The starting design was a small helical binder of 63 residues, modelled against shikimate kinase from Bacteroidota. Its N-terminal loop and first helix lay along a target helix, while the end of its second helix and the residues just beyond reached toward a neighbouring strand and the start of another helix. All structures described here were computed, and calculation rather than experiment also decided whether a change strengthened binding, weakened it or left it alone.

The target sequence was: MMNQTIYLTGYMACGKSALAKALSSSLDRTTVDLDHHVENQWERTIEEGIEQFGELEFRRIERILLRELPTENQILSTGGGTACFYGNMDWMLANGLVVYLKMSPSNLSQRIIADREAGIVRHLVDFVSDEDMTEFVAKHLFERQGFYGQAHHIIDGNLPLEEQVKALMLVLPTED

The starting binder sequence was: QSEYNFSDESIRWFAEKFAEELPDYDPDDPEKARKQQISFFLQAADEAFAEYVADRIIELEQQ

Predicted starting complex, target first:
């Protein structure tokens, strides 16, 4: 179905939001950032909510809100962990087109470090030194690969953004 | 020069993950072992990562 929602999955800092925005322009579709949507509905940051109610409550709310969003005419950028919990990957596979934006541990770590220097806080890696980042990311990504790898399509996130859009446009369903 | 520089401890961690999934791998045939390791680690990342980790596992096993 050519108008089904596109779910973008992948590790933190892999560029899901940038790809969603660029693809939105090409497809004339709205984008939704799931983490922002959760925060808006929860009226708190995810970090605040996890601190107050625990990660299980965050993941329960995330599951509910994911499945309440439209399954047509959207491009939904999921959180780094969304695909890994509560059958969310299976649900997305059944209800839309799932895309994994895959990036090497080296490039991911460089982007995480650059974001840190720009003042972006990522609680999962806050304790990790810059020098240990690639090693940490490689292990963490390896543990999650079994979920991300189930996607309908895998796009090389190491490519420039324009090339990522081009690659994804080639695999999208087309009719007429 | 590799873009990766992992500690021996982390390489052993990856070696353990590989061994858990392919318990019949033969460390005495390093060409076959390298191919199996690259195939396994490609699932998680790109070829540069997979080759680096595979070569480091073999290097540690030969010490």
């Amino acid at each position: 179905m050519m108008n089904q929602t596109i779910y973008l999955t992948g590790y933190m800092a892999c560029g899901k939001s940038a790809l969603a925005k660029a693809l939105s322009s090409s497809l004339d579709r709205t984008t939704v950032d799931l983490d922002h949507h959760v925060e808006n509905q929860w009226e708190r940051t995810i970090e605040e909510g996890i601190e107050q109610f625990g990660e299980l409550e965050f993941r329960r709310i995330e599951r509910i809100l994911l499945r309440e969003l439209p399954t047509e005419n959207q491009i939904l950028s999921t959180g780094g962990g969304t695909a890994c919990f509560y059958g969310n990957m299976d649900w997305m596979l059944a209800n839309g087109l799932v895309v994994y934006l895959k990036m090497s541990p080296s490039n991911l770590s460089q982007r995480i470090i650059a974001d840190r220097e720009a003042g972006i806080v990522r609680h999962l890696v806050d304790f990790v030194s810059d020098e240990d980042m690639t090693e940490f990311v490689a292990k963490h990504l390896f543990e999650r690969q079994g979920f991300y790898g189930q996607a309908h399509h895998i796009i090389d996130g190491n490519l420039p953004l324009e090339e990522q859009v081009k690659a994804l446009m080639l695999v999208l369903p087309t009719e007429d | 020069q590799s873009e990766y520089n992992f500690s021996d401890e982390s390489i052993r961690w990856f070696a353990e993950k590989f061994a858990e999934e392919l318990p019949d791998y033969d460390p005495d045939d390093p060409e076959k072992a390298r191919k199996q390791q690259i195939s396994f680690f490609l699932q998680a990342a790109d070829e540069a990562f997979a080759e680096y980790v595979a070569d480091r596992i073999i290097e540690l096993e030969q010490q």

On the target, one helical stretch presented T134, E135, A138, K139, F142, E143 and Q145. Beside it lay K102 in a strand, S104 in a loop, and P105 and S106 in a helix. The binder's E3, Y4 and F6 covered the region from target S106 to A138, and its S7 and S10 formed hydrogen bonds with target E135. Binder residues W13, F14, K17, F40, F41 and A44 gathered around the ring of target F142, and the binder backbone at L42 and A45 was hydrogen-bonded to target K102. Each round tested a substitution in the binder against the reference, meaning the best design up to that point.

In the first round, Y4K decreased predicted affinity. The tyrosine, in the binder's N-terminal loop, had rested against target P105, S106 and T134. With lysine there, the complex could not be modelled reliably, so no new contacts could be read. An aromatic ring offers a broad face to a proline, and a flexible, charged chain was probably a poor replacement for it. The starting design remained the reference.

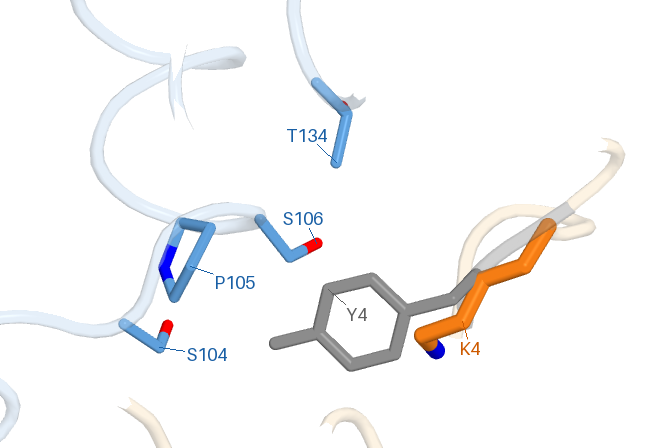
Y4K beside target S104, P105, S106 and T134, with the old side chain in gray, the new one in orange and target residues in blue. In every panel, a dashed line is a polar contact in that particular model; the description keeps to bonds found in a majority of the models.

Round two introduced S10D, which was predicted to be deleterious. This serine in the first helix had lain against target E135 and formed hydrogen bonds with both E135 and K139. The variant gave no trustworthy binding geometry. Aspartate might have paired with the lysine, but it could not donate a hydrogen bond to the glutamate and would have brought like charges together. That plausibly outweighed any gain, and the serine was kept.

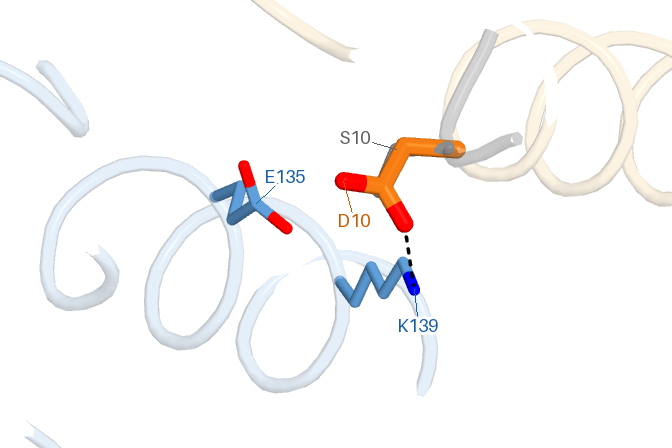
S10D shown with target E135 and K139.

With D46E, in round three, predicted affinity decreased. The aspartate sat in the loop after the binder's second helix and only grazed target S104 and N158. Glutamate preserved the charge and added a methylene group, yet the binder's placement became uncertain. Such marginal contacts did not explain the loss, and the substitution was dropped.

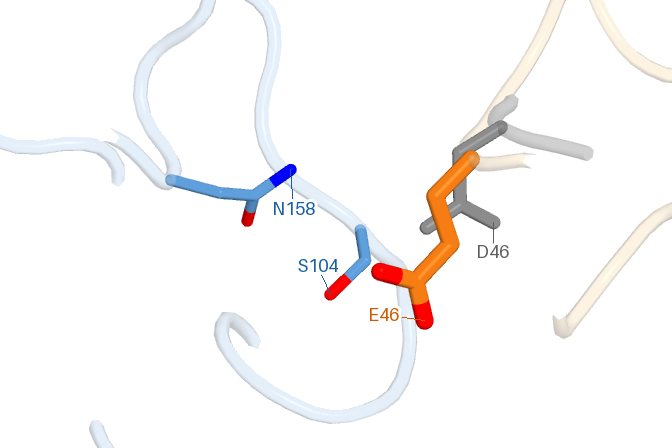
D46E near target S104 and N158.

The fourth round tested F6Y, and predicted affinity fell sharply. From the N-terminal loop, the phenylalanine had fitted against target T134, E135 and A138. No dependable model of the complex emerged with tyrosine. The two residues differ only by a hydroxyl, which suggested that the ring tip had little spare room, or no partner to compensate a polar group for leaving water. F6 stayed in place.

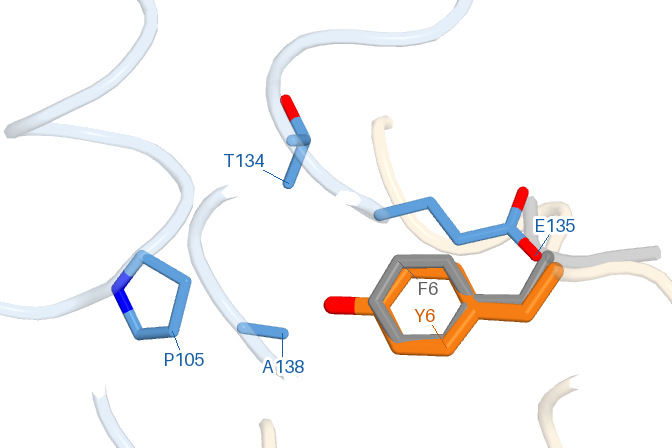
F6Y among target P105, T134, E135 and A138.

In round five, F14Y increased predicted affinity. The phenylalanine, in the first helix, had contacted target A138, K139 and F142. Tyrosine kept the contact with F142 and exchanged the other packing for a hydrogen bond to the backbone of K139. Elsewhere, binder F49 lost touch with target P105. The likely source of the gain was a hydroxyl that found a partner while its ring continued to cover F142. The same chemical change had thus given opposite results at positions 6 and 14, a reminder that a polar atom's value depends on its surroundings. The F14Y design became the reference.

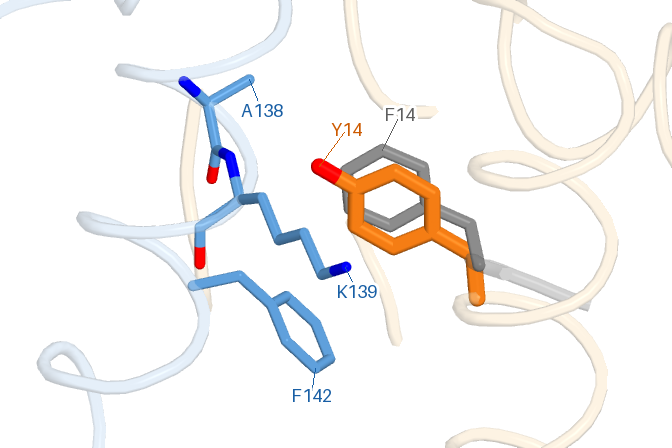
F14Y alongside target A138, K139 and F142.

F41E, the substitution of round six, was predicted to be strongly deleterious. The phenylalanine in the second helix had leaned on target F142, whereas glutamate made no persistent contact with the target. Binder F40 and A44 also came away from F142, and new contacts from binder L42 to F142 and from binder F49 to target P105 did not compensate. A carboxylate in this nonpolar cluster apparently disturbed its neighbours as well as removing a ring. It was not retained.

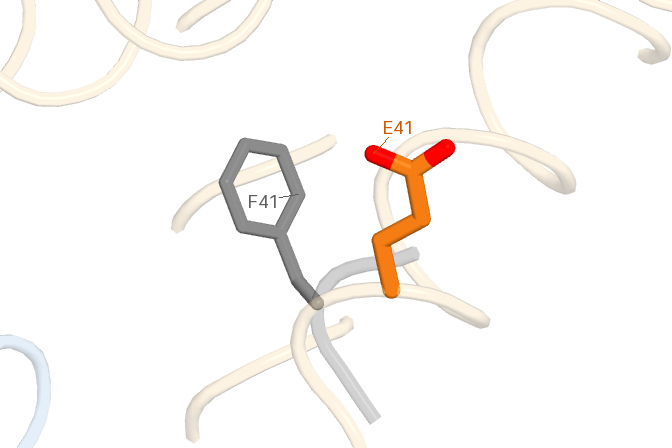
F41E, with the earlier binder superimposed on the new pose and no target residue near enough to be drawn.

Round seven brought W13D and a large decrease in predicted affinity. The tryptophan had extended from the first helix across target K139, F142 and E143, and the variant could not be placed on the target with any certainty. An indole can cover both an aromatic ring and the aliphatic stems of charged residues. Aspartate has no comparable surface and might also have been repelled by E143. The reference was unchanged.

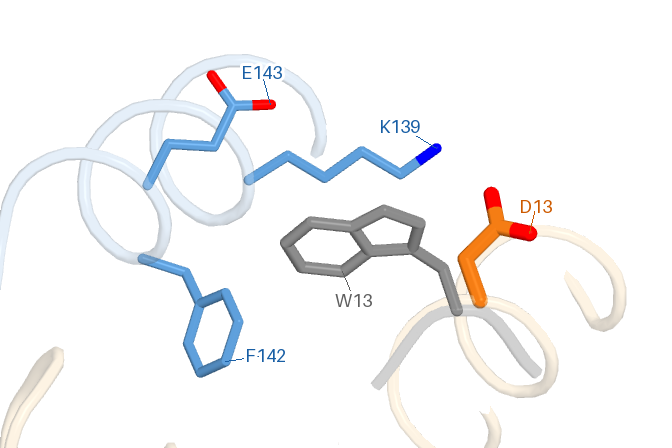
W13D opposite target K139, F142 and E143.

Predicted affinity decreased with F49L in round eight. In the reference, this third-helix phenylalanine touched target A138, but the leucine touched target P105 instead. Binder Y4 lost its packing against P105 and S106, and binder A44 left target F142, although binder F18 now reached that ring. Hydrophobicity alone was seemingly insufficient here: the larger, flat side chain may have helped hold neighbouring parts of the interface in position. F49 was kept.

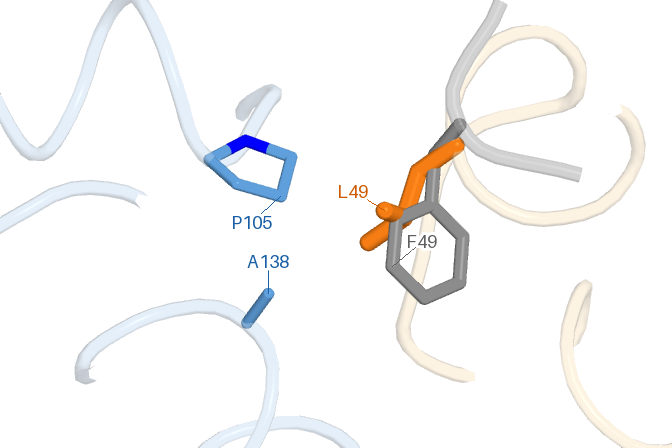
F49L with target P105 and A138.

Round nine examined A45S, which was predicted to be neutral. Like the alanine, the serine in this loop position made a backbone hydrogen bond to target K102 and sat against target P105. Binder F49 lost its contact with target A138, at no evident overall cost. A small side chain with or without a hydroxyl appeared to serve, and since serine offered no advantage, the reference kept alanine.

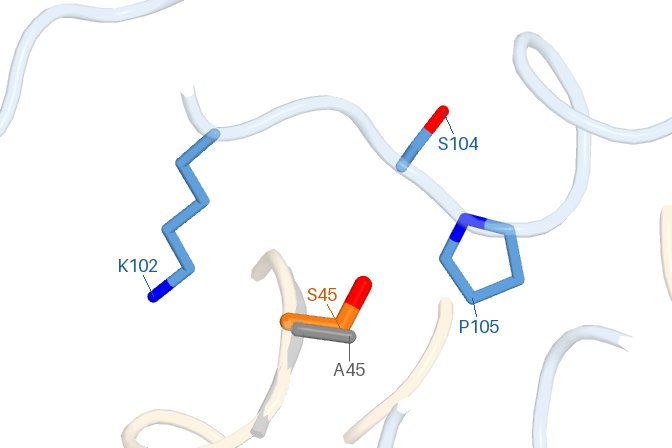
A45S next to target K102, S104 and P105.

In round ten, F40M was predicted to be deleterious. The second-helix phenylalanine had been part of the cluster around target F142, but methionine held no lasting contact with the target. Binder A44 and A45 lost their packing on target F142 and P105, respectively. Binder Y14, F18 and F49 picked up contacts with target K139, F142 and P105, in that order, without making good the loss. A rigid ring probably supported this arrangement better than a flexible thioether, and F40 remained.

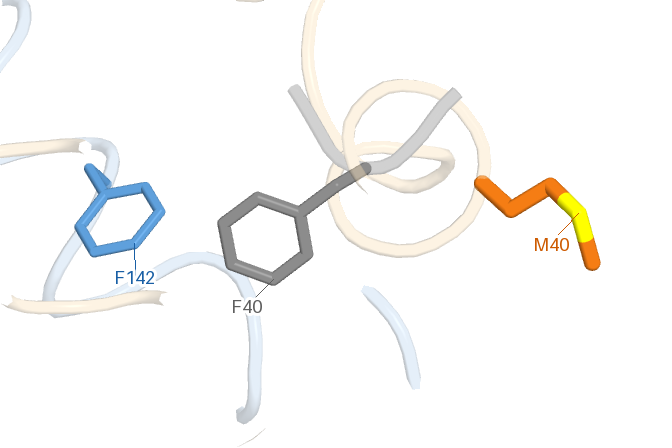
F40M in the vicinity of target F142.

Q43K, in round eleven, left predicted affinity essentially unchanged. In the reference, this residue near the end of the second helix bonded to target K102 through its backbone, and lysine did the same. Because the interaction used main-chain atoms, it could plausibly survive a change of side chain, even one that added positive charge near a target lysine. The substitution was not carried forward.

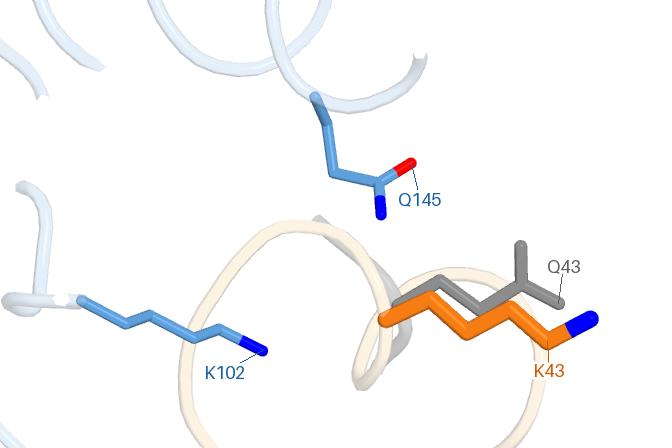
Q43K shown with target K102 and Q145.

The twelfth round tried A44Q, and predicted affinity decreased. Both residues, at the end of the second helix, lay against target F142 and Q145, so the contacts did not reveal the cause. One possibility was that a methyl group already filled the available space and that the longer, polar glutamine fitted only at some cost. Alanine was retained.

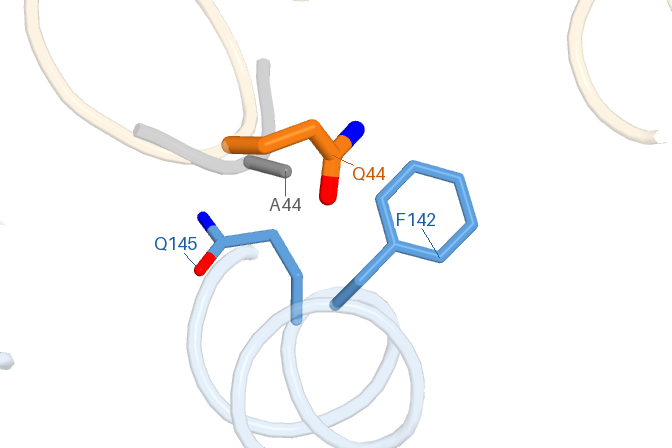
A44Q against target F142 and Q145.

F41M was predicted to be deleterious in round thirteen. Methionine preserved the contact with target F142, but the surrounding interface shifted. Binder F18 reached F142, and binder F40 gained packing and a backbone hydrogen bond with target Q145. Meanwhile, binder S10 no longer packed against target E135, binder Q43 lost its bond to target K102, and binder A44 left F142. The penalty was smaller than with glutamate, suggesting that nonpolar character supplied part of what position 41 needed and the aromatic ring supplied more. The reference kept F41.

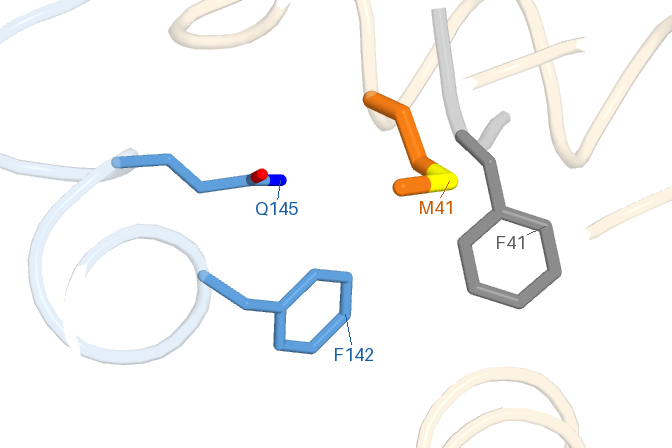
F41M beside target F142 and Q145.

In round fourteen, S10P greatly decreased predicted affinity. The reference serine nestled against target E135 and hydrogen-bonded to it, while the proline variant yielded no credible bound arrangement. Proline lacks both the hydroxyl and a backbone NH, and it may also have distorted the first helix, which carried W13 and Y14. It was discarded.

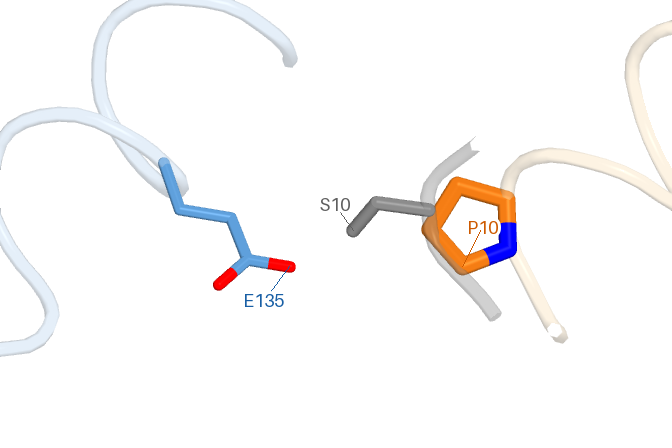
S10P near target E135, with the variant superimposed on the earlier design's pose.

Round fifteen returned to D46E, now in the F14Y background, where it was predicted to be strongly deleterious. Here the aspartate rested against target S104, and with glutamate the binding geometry was again uncertain. Losses in both backgrounds suggested that side-chain length mattered in this loop, perhaps for its own conformation, although the mechanism remained unresolved. D46 was left as it was.

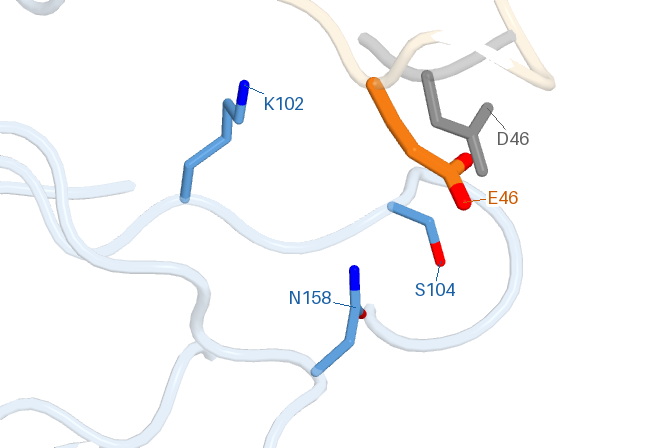
D46E with target K102, S104 and N158.

Predicted affinity increased with Q37M in round sixteen. Neither glutamine nor methionine at this second-helix position maintained contact with the target, and the interface offered no direct explanation. Methionine is well suited to helices and might have improved packing within the binder, about a turn before F40 and F41, but that was conjecture. F14Y/Q37M became the reference.

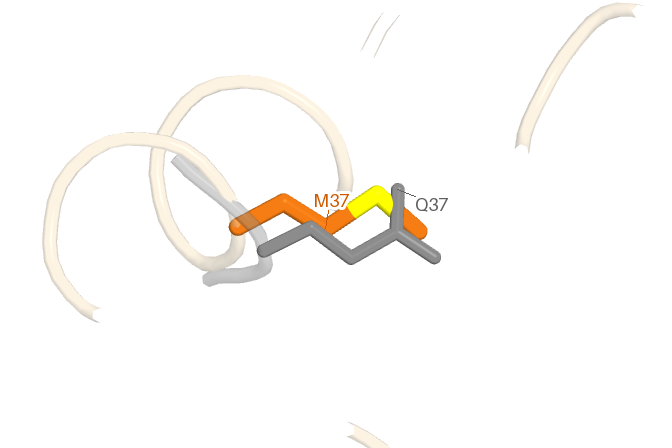
Q37M in the binder, with no target residue close enough to appear.

Round seventeen tested S10F, which was predicted to be highly deleterious. Phenylalanine spread across target E135, A138 and K139 but gave up the serine's hydrogen bond to E135. Binder W13 also lost contact with target E143, and binder Y14 lost its bond to the backbone of target K139. The bulky ring seemingly gained surface at the expense of its neighbours. Together with the aspartate and proline results, this pointed to a need for a small, uncharged hydrogen-bond donor, and serine stayed.

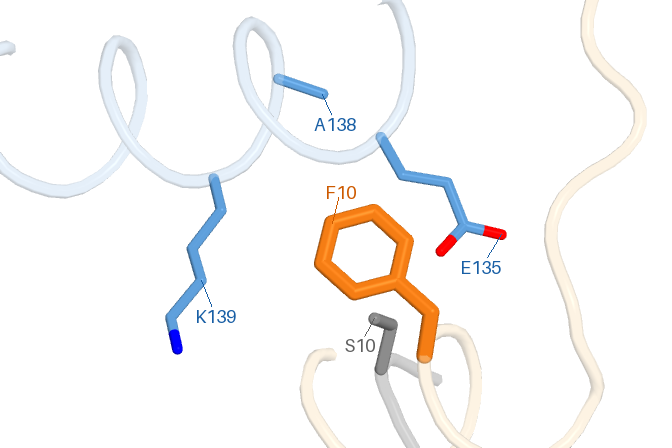
S10F facing target E135, A138 and K139.

L42Q had no appreciable effect on predicted affinity in round eighteen. The backbone hydrogen bond from this second-helix position to target K102 persisted, although binder D46 slipped away from target S104. As at position 43, the main chain appeared to do the work, so a polar residue could stand in for a nonpolar one. The reference retained leucine.

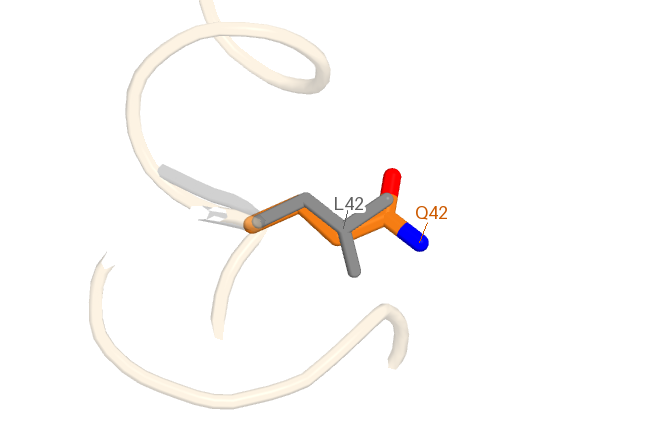
L42Q in the binder, without any target residue close enough to be shown.

In round nineteen, E3P was predicted to be beneficial. Glutamate and proline both touched target S106 from the binder's N-terminal loop, so no new partner accounted for the gain. Proline restricts backbone rotation and may have steadied the segment carrying Y4 and F6, though removal of the negative charge could also have contributed. This substitution was adopted.

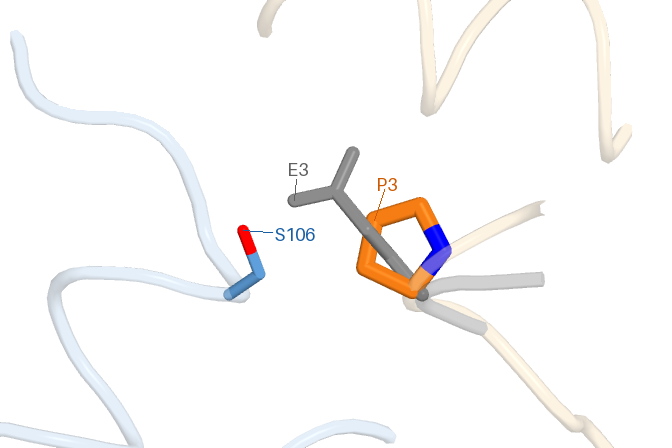
E3P adjacent to target S106.

The best design overall was E3P/F14Y/Q37M, with a confidently modelled interface and a predicted affinity far above that of the starting design. In its model, binder Y4 also formed a hydrogen bond to the backbone of target S106, and the backbone of binder Q43 bonded to both target K102 and Q145.

Its sequence was: QSPYNFSDESIRWYAEKFAEELPDYDPDDPEKARKQMISFFLQAADEAFAEYVADRIIELEQQ

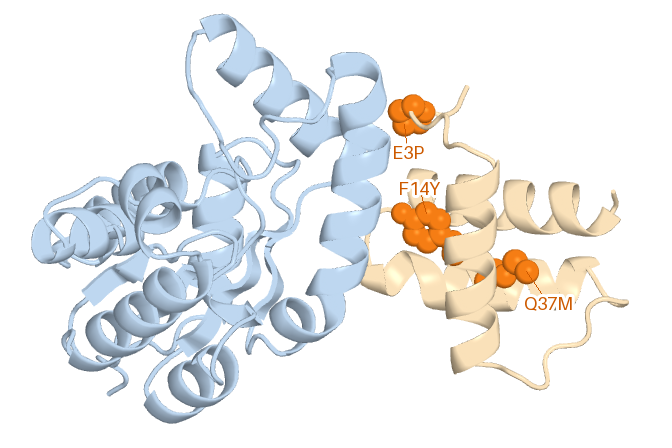
The whole final complex, with the target in pale blue, the binder in pale orange and the side chains changed by E3P/F14Y/Q37M as orange spheres.

Taken together, the predictions favored a binder that surrounded target F142 with aromatic side chains: tryptophan at binder position 13, phenylalanine at 40 and 41, and at 14 a tyrosine able to reach the backbone of target K139, with a compact alanine alongside at 44. The surface spanning target P105, T134 and A138 was best served by binder Y4, F6 and F49. Target E135 called for a small donor at binder position 10, next to the hydrogen bonds from S7. Target K102 was engaged through the binder backbone at 42, 43 and 45, where the side-chain changes tried were tolerated. Proline at 3, methionine at 37 and aspartate at 46 were also preferred, for less certain reasons. The predictions argued against replacing the interface rings with charged or aliphatic residues, adding a hydroxyl at 6, lengthening the side chains at 44 and 46, and placing an acid, a proline or a bulky ring at 10.